# Reading an antibody interface on a PaaI family thioesterase

The target is a PaaI family thioesterase from Vibrio aestuarianus. The site is a stretch of strands and adjoining loops, where charged side chains lie among hydrophobic ones, and the binder is an antibody Fv. Every structure and binding effect here is computed, and none is measured.

Target sequence: MTAQIVATEKMQGYRGVMQGGLISTLHDSAMTHCLFAKDIHAMTAELTVRYLSPVPLYQSLTVETTLIKQKRTIYYLDSSIFCGEQCLSTATAKFMCQGNNEYFKK

Starting design: VH: QVQLVQSGAEVKKPGSSVKVSCKASGGTYDVFYFSWVRQAPGQGLEWMGRIIDRTLITNYAQKFQGRVTITADKSTSTAYMELSSLRSEDTAVYYCARLERTDDPDEKNREYWGQGTLVTVSS VL: DIQMTQSPSSVSASVGDRVTITCRASQGVSNLLAWYQQTPGKAPKLLIYAASTLQSGVPSRFSGSGSGTDFTLTISSLQPEDFATYYCQQYGSSPATFGPGTKVDIK

Computed backbone of the complex, before any changes:
Amino acid sequence: MTAQIVATEKMQGYRGVMQGGLISTLHDSAMTHCLFAKDIHAMTAELTVRYLSPVPLYQSLTVETTLIKQKRTIYYLDSSIFCGEQCLSTATAKFMCQGNNEYFKK
Amino acid sequence: QVQLVQSGAEVKKPGSSVKVSCKASGGTYDVFYFSWVRQAPGQGLEWMGRIIDRTLITNYAQKFQGRVTITADKSTSTAYMELSSLRSEDTAVYYCARLERTDDPDEKNREYWGQGTLVTVSS
Amino acid sequence: DIQMTQSPSSVSASVGDRVTITCRASQGVSNLLAWYQQTPGKAPKLLIYAASTLQSGVPSRFSGSGSGTDFTLTISSLQPEDFATYYCQQYGSSPATFGPGTKVDIK
């Protein structure tokens, strides 16, 4: 799955760059959407993010996400954020599913 | 020290395919980017595409979209580039390059190149 | 795709000369610009990335500057091993693209 975004000043951490927490949110959101597109309803259980380069504001970013494998109710995903052909950040995650709506029962 | 060793030169007929290998030896697990670049005789460099080693997600230059396939095999530390429907203008030296990225602020990025593989397409 | 141009296409120079090569992108690429050196029969060698950052092991006589669309590679005092072809490459937009090259020949 690939998504395009343009970062704005509301996303700024240090001058001219995106805040690290928002970078993590971009990864998590893209992974969640990747699973939704496959009709998989799972919640983030673990997210590990590497910050390789500052993520600039006012430039188009590409978020590339892949479902790597599934083991029972655990889904493993990887994600990368690019500006052009420069990889700025990577992430790995585990998402967990508890069957139908068991996790959301009252 | 990473070394990239490519497969040997090939002579191909128009309409056929070629698959060039690029084996990495040494180096770290932090490889995020293998790219392929070609150079026709007497001409400049041309970027063809790249693969992210960890995710195997590819991106290709528009010119090669539909004809190029870049793959990687993590167990052998080898990247591959396959070009189909070969024409005489595909005669070139094909290079692989590996970009190593780091999250250590005291380290610089590393870039390594293979020796190149001559592919000659003639009838 | 982003079109890259280089100027001059070739230059004749003597050992000790200052050589300046320019590179222009058709659209802004921030500072995501690399410079490569290539001698005949060999793979390209990365000299500079991020417009001005010297790659490890590259002599300090090489320097880069610029951002956006206009970039410059400078060799402050040309050495015998510097006679080669120099390429810029933008990687601020996908696909990455190379300039056509600048050949630096002995005068």

Numbering runs sequentially along each chain, without an antibody numbering scheme. Each mutant is built on the running best and compared with it.

## The heavy-chain loops at target Asp78 and Arg50

Q: Is predicted binding better after heavy-chain R54S + light-chain G92D, or not?

A: It's far worse. Heavy-chain Arg54, in CDR-H2, forms a salt bridge with target Asp78, while light-chain Gly92, in CDR-L3, grazes target Cys83 and Gly84. Serine cannot pair charges, and aspartate adds bulk beside the target loop. Either could hurt, but the mutant has no reliable modelled pose to inspect.

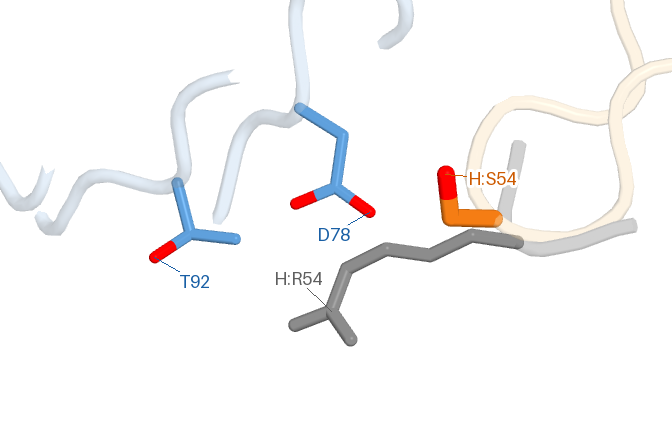
Heavy-chain R54S is overlaid on the earlier pose near target Asp78 and Thr92, with the old side chain gray, the new one orange and target residues blue. The close-ups each come from a single predicted structure, whose polar contacts are dashed; the text goes by what most predictions agree on, which may be fewer bonds.

Q: Gain, loss or no change from heavy-chain R54K + T102S?

A: A predicted loss. Lysine keeps the charge facing target Asp78 but lacks arginine's broad hydrogen-bonding head. Heavy-chain Thr102, in CDR-H3, only brushes target Leu52. The mutant's placement is uncertain, and neither substitution can be singled out.

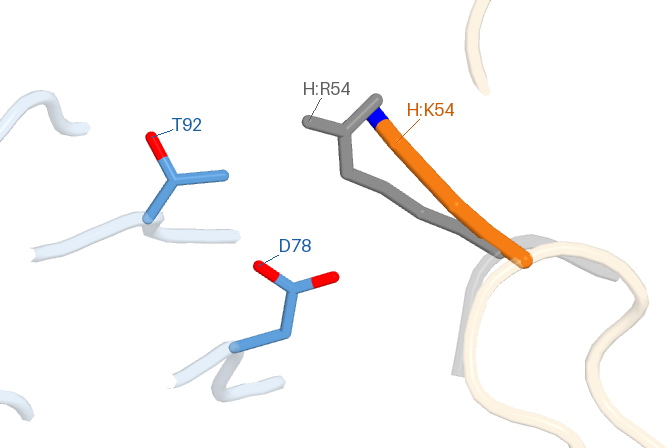
Heavy-chain R54K is shown with target Asp78 and Thr92.

Q: Does heavy-chain D30T + T102S improve complementarity with the target?

A: No, predicted binding worsens. Heavy-chain Asp30, in CDR-H1, makes a salt bridge to target Arg50 that neutral threonine cannot replace. That may be the cost, though no dependable pose emerges and T102S is common to this loss and the previous one.

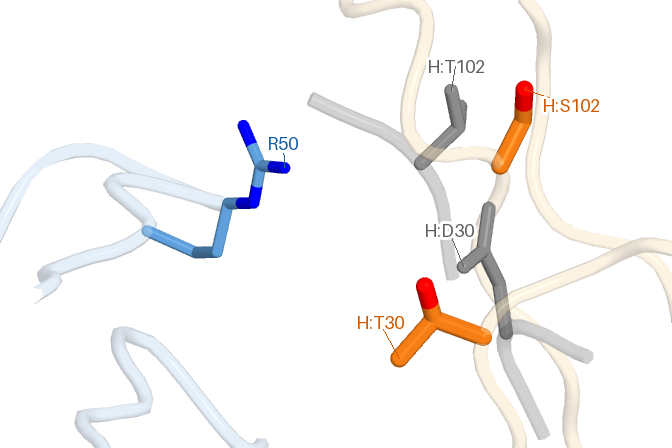
Heavy-chain D30T + T102S is shown with target Arg50.

## Along target Cys83 to Leu88

Q: Is modelled binding better after heavy-chain F34Y + light-chain L32Y, or not?

A: Better, yes, and this becomes the running best. Light-chain Tyr32, in CDR-L1, rests against target Cys83 and Gln86 as leucine does, perhaps covering them more fully with its ring. Heavy-chain position 34 has no lasting target contact either way, so the contacts leave the gain unexplained.

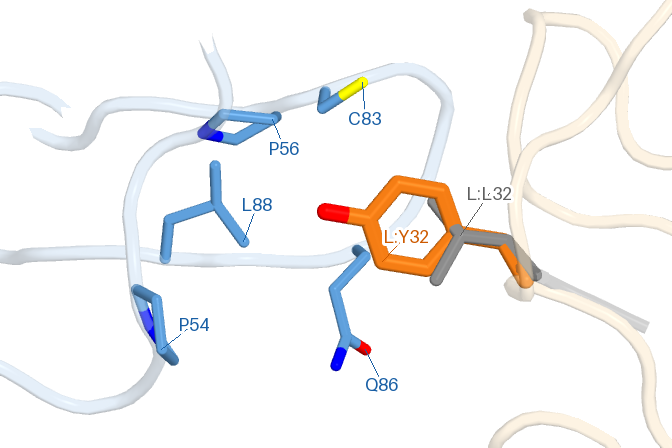
Light-chain L32Y is shown with target Pro54, Pro56, Cys83, Gln86 and Leu88.

Q: Gain, loss or no change from heavy-chain R101Y + light-chain Y91L?

A: A predicted gain, and both are carried forward. In CDR-H3, Arg101 lies against target Leu52 and hydrogen-bonds to target Ser53 and the Cys87 backbone; tyrosine instead packs against both Leu52 and Cys87. Light-chain Leu91 keeps a backbone hydrogen bond to target Glu85, adds one to Gln86, and now nestles against both. Heavy-chain Arg50 also gains packing with target Glu85, and light-chain Tyr32 with target Leu88. Together the substitutions seem to seat this stretch more snugly.

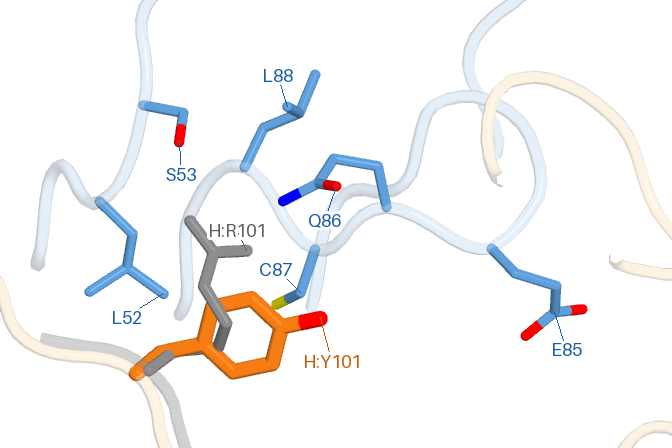
Heavy-chain R101Y is shown with target Leu52, Ser53 and Glu85 through Leu88.

Q: Does light-chain Y32L + L91F improve complementarity at the interface?

A: No, computed binding worsens. Light-chain Tyr32 spans target Pro56, Cys83, Gln86 and Leu88, whereas leucine reaches only Cys83 and Gln86. Light-chain Phe91 preserves that position's contacts, but heavy-chain Arg50 leaves target Phe82. Thinner hydrophobic coverage is a plausible cause.

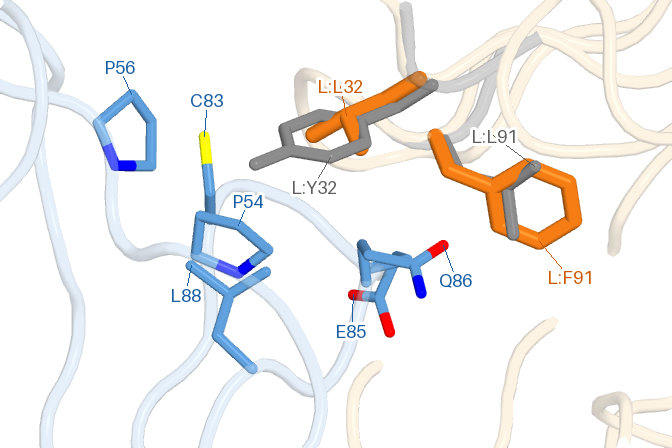
Light-chain Y32L + L91F is shown with target Pro56, Cys83, Glu85, Gln86 and Leu88.

## CDR-H2 and the acidic side chains it faces

Q: Is predicted binding better after heavy-chain R50N + Y101L, or not?

A: It's much worse. Heavy-chain Arg50 forms salt bridges with target Glu64 and Glu85 while leaning on Phe82, a job for which asparagine is short and uncharged. Leucine meanwhile removes the ring lying on target Leu52 and Cys87. Both may matter, though the new contacts cannot be modelled reliably.

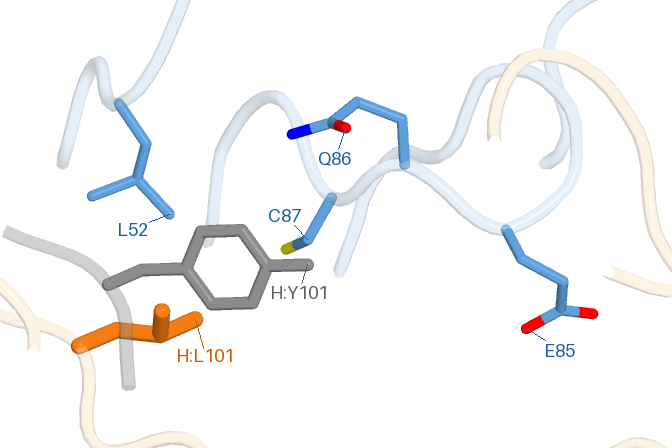
Heavy-chain Y101L is overlaid on the earlier pose near target Leu52, Glu85, Gln86 and Cys87.

Q: Gain, loss or no change from heavy-chain T55Y + Y101T?

A: A large predicted loss. Heavy-chain Thr55 sits against target Thr66, where tyrosine may be too bulky, and threonine at heavy-chain 101 is probably too short to span target Leu52 and Cys87. No trustworthy pose is available to check either idea.

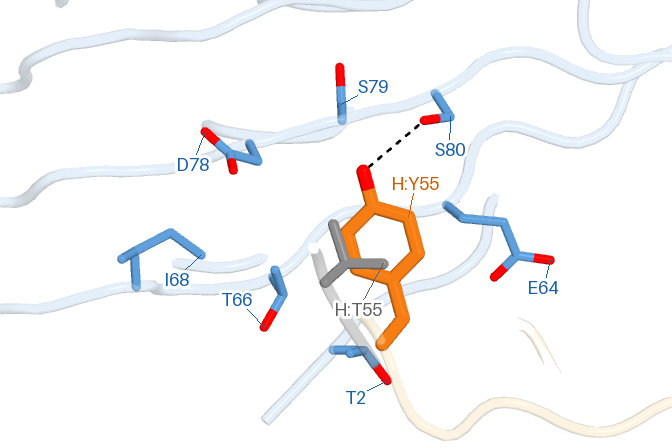
Heavy-chain T55Y is shown with target Glu64, Thr66, Ile68 and Asp78 through Ser80.

Q: Does heavy-chain N59F + T102L improve the fit to the target?

A: No, predicted binding worsens sharply. Heavy-chain Asn59 hydrogen-bonds to target Glu85; phenylalanine has no donor and merely skims it. Heavy-chain position 102 stays marginal beside target Leu52, and heavy-chain Arg50 loses its packing with target Phe82. Depriving the glutamate of a polar partner seems the likelier cost.

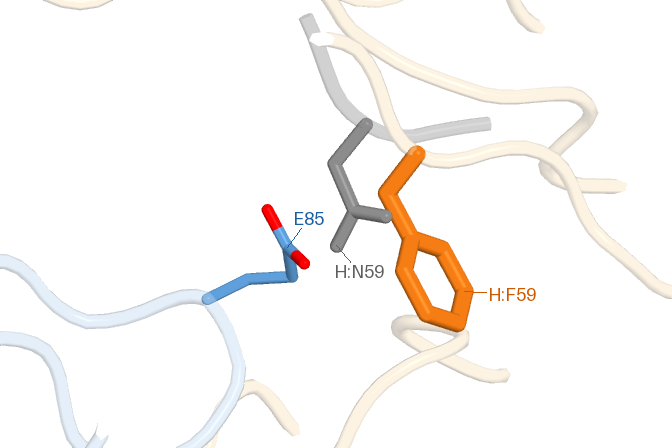
Heavy-chain N59F is shown with target Glu85.

## Both chains around target Glu85

Q: Is computed binding better after heavy-chain Y33D + T55I, or not?

A: It's far worse. Heavy-chain Tyr33, in CDR-H1, hydrogen-bonds to the backbone of target Glu85, and aspartate there might repel the glutamate. Isoleucine at heavy-chain 55 exchanges a hydroxyl for hydrophobic bulk beside target Thr66. These remain guesses, since the mutant finds no convincing placement.

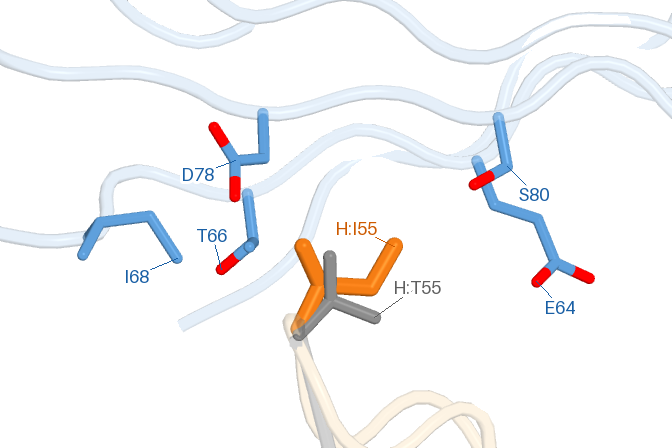
Heavy-chain T55I is overlaid on the earlier pose near target Glu64, Thr66, Ile68, Asp78 and Ser80.

Q: Gain, loss or no change from heavy-chain Y33F + light-chain G92V?

A: A large modelled loss. Phenylalanine lacks the hydroxyl that reaches the target Glu85 backbone, while valine may crowd target Cys83 and Gly84 where glycine fits. With the pose unresolved and two substitutions in play, we cannot pin the loss on the missing hydrogen bond.

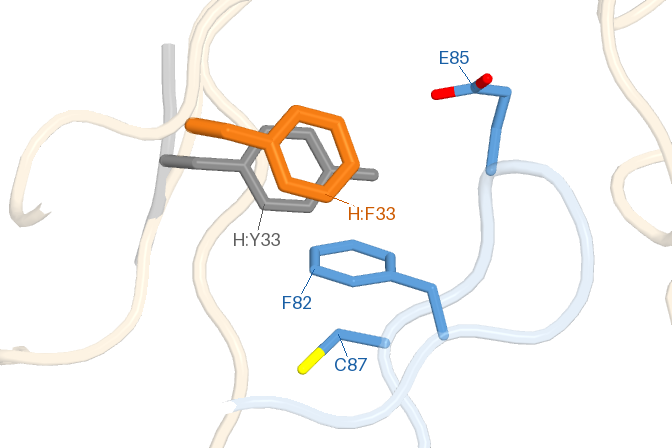
Heavy-chain Y33F is shown with target Phe82, Glu85 and Cys87.

Q: Does heavy-chain R50K + light-chain L91I improve complementarity?

A: No, predicted binding worsens greatly. Heavy-chain Lys50 still touches target Phe82 and pairs with Glu85, but the salt bridge to Glu64 is gone. Light-chain Ile91 retains leucine's contacts, although light-chain Ser94 stops packing against target Glu85. Positive charge alone may be insufficient, since arginine's forked head is better shaped to serve two glutamates.

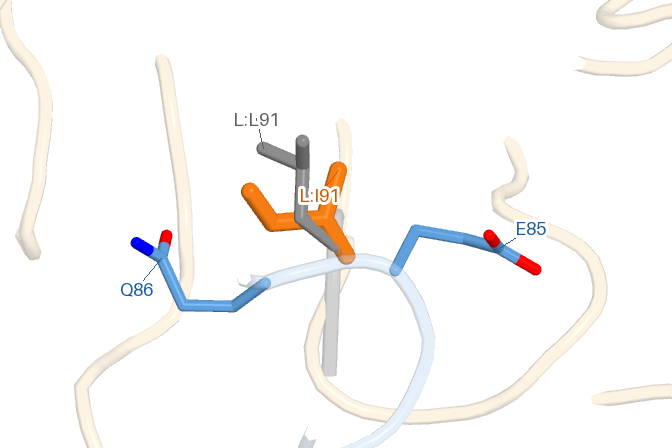
Light-chain L91I is shown with target Glu85 and Gln86.

## Across the target strands

Q: Is modelled binding better after heavy-chain R54F + light-chain Y32Q, or not?

A: It's much worse. Phenylalanine cannot reproduce arginine's salt bridge to target Asp78, and glutamine offers no ring to cover target Pro56, Cys83, Gln86 and Leu88. Two separate patches probably suffer, though the resulting arrangement is uncertain.

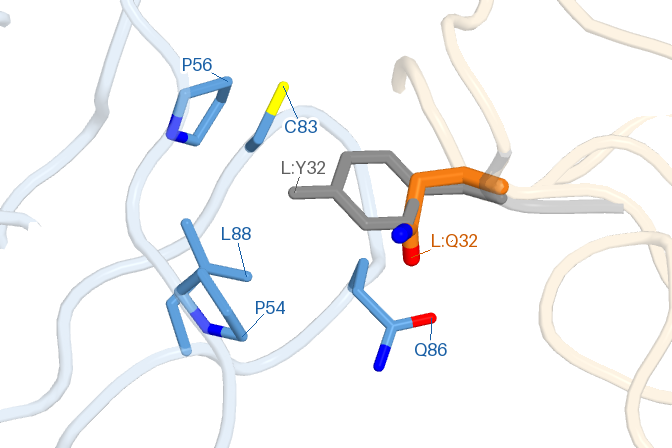
Light-chain Y32Q is overlaid on the earlier pose near target Pro54, Pro56, Cys83, Gln86 and Leu88.

Q: Gain, loss or no change from heavy-chain Y33V + D53N?

A: A predicted gain, and both join the running best. Valine gives up the hydrogen bond to the target Glu85 backbone, so that bond is dispensable here. Neither new residue holds a steady target contact, and neither does the old heavy-chain Asp53. Nearby, heavy-chain Thr55 trades packing against target Thr66 for a backbone hydrogen bond to it, and settles against target Asp78 and Ser79. The benefit may be indirect, through a shift in CDR-H2 or less negative charge near an acidic surface.

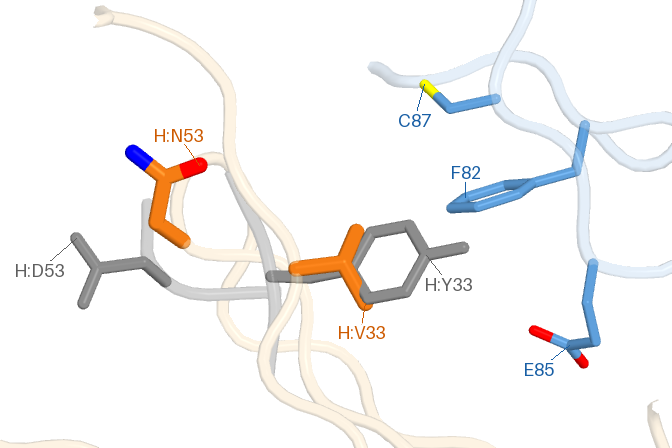
Heavy-chain Y33V + D53N is shown with target Phe82, Glu85 and Cys87.

Q: Does heavy-chain Y101S + light-chain S93A improve complementarity with the target?

A: No, computed binding is far worse. In the running best, heavy-chain Tyr101 covers target Leu52 and Cys87 and hydrogen-bonds to the Cys87 backbone; serine keeps only Leu52. Light-chain position 93 stays at the fringe of target Gly84 and Glu85. Heavy-chain Asp30 loses its salt bridge and packing with target Arg50, and heavy-chain Arg50 parts from target Phe82. New packing of heavy-chain Thr55 with target Thr66, and light-chain Leu91 with target Gln86, does not compensate. The tyrosine may brace the wider interface.

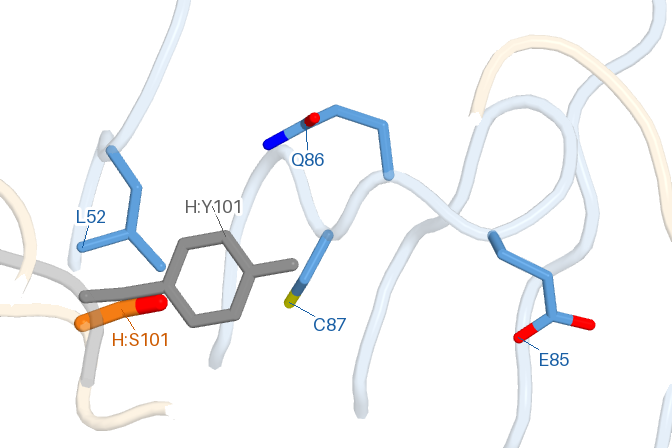
Heavy-chain Y101S is shown with target Leu52, Glu85, Gln86 and Cys87.

Q: Is predicted binding better after heavy-chain R50I + I52Y, or not?

A: It's far worse. Both original residues touch target Phe82. Isoleucine at heavy-chain 50 cannot form the salt bridges to target Glu64 and Glu85, and tyrosine at heavy-chain 52 may crowd the phenylalanine. No credible pose emerges to separate the effects.

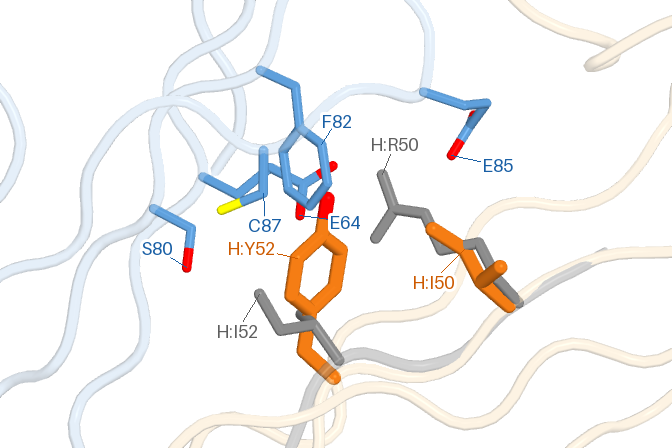
Heavy-chain R50I + I52Y is overlaid on the earlier pose near target Glu64, Ser80, Phe82, Glu85 and Cys87.

## The whole interface

The overall best carries heavy-chain Y33V + F34Y + D53N + R101Y and light-chain L32Y + Y91L. It is predicted to bind far better than the start, with a confidently modelled interface.

Final design: VH: QVQLVQSGAEVKKPGSSVKVSCKASGGTYDVFVYSWVRQAPGQGLEWMGRIINRTLITNYAQKFQGRVTITADKSTSTAYMELSSLRSEDTAVYYCARLEYTDDPDEKNREYWGQGTLVTVSS VL: DIQMTQSPSSVSASVGDRVTITCRASQGVSNYLAWYQQTPGKAPKLLIYAASTLQSGVPSRFSGSGSGTDFTLTISSLQPEDFATYYCQQLGSSPATFGPGTKVDIK

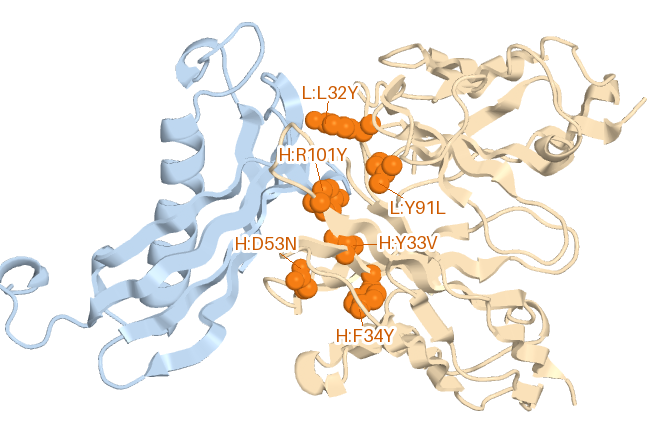
The final complex shows the target in pale blue and the binder in pale orange, with side chains that differ from the start as orange spheres.

What does this target want from a binder? The predictions favor polar partners around target Glu85: an arginine at heavy-chain 50 that also reaches target Glu64, hydrogen bonds from heavy-chain Asn59 and light-chain Ser94, and backbone pairing from light-chain Leu91. They favor tyrosine at heavy-chain 101 over target Leu52 and Cys87, and at light-chain 32 over target Cys83, Gln86 and Leu88. Charges stay matched elsewhere, with heavy-chain Arg54 at target Asp78, and heavy-chain Asp30 and Asp103 at target Arg50.

The predictions disfavor removing these charges at heavy-chain 30, 50 or 54, swapping either arginine for lysine, shrinking the two tyrosines, or adding bulk at heavy-chain Ile52, Thr55 and Asn59 or light-chain Gly92. Because every mutant carries two substitutions, each preference for a single position remains an inference.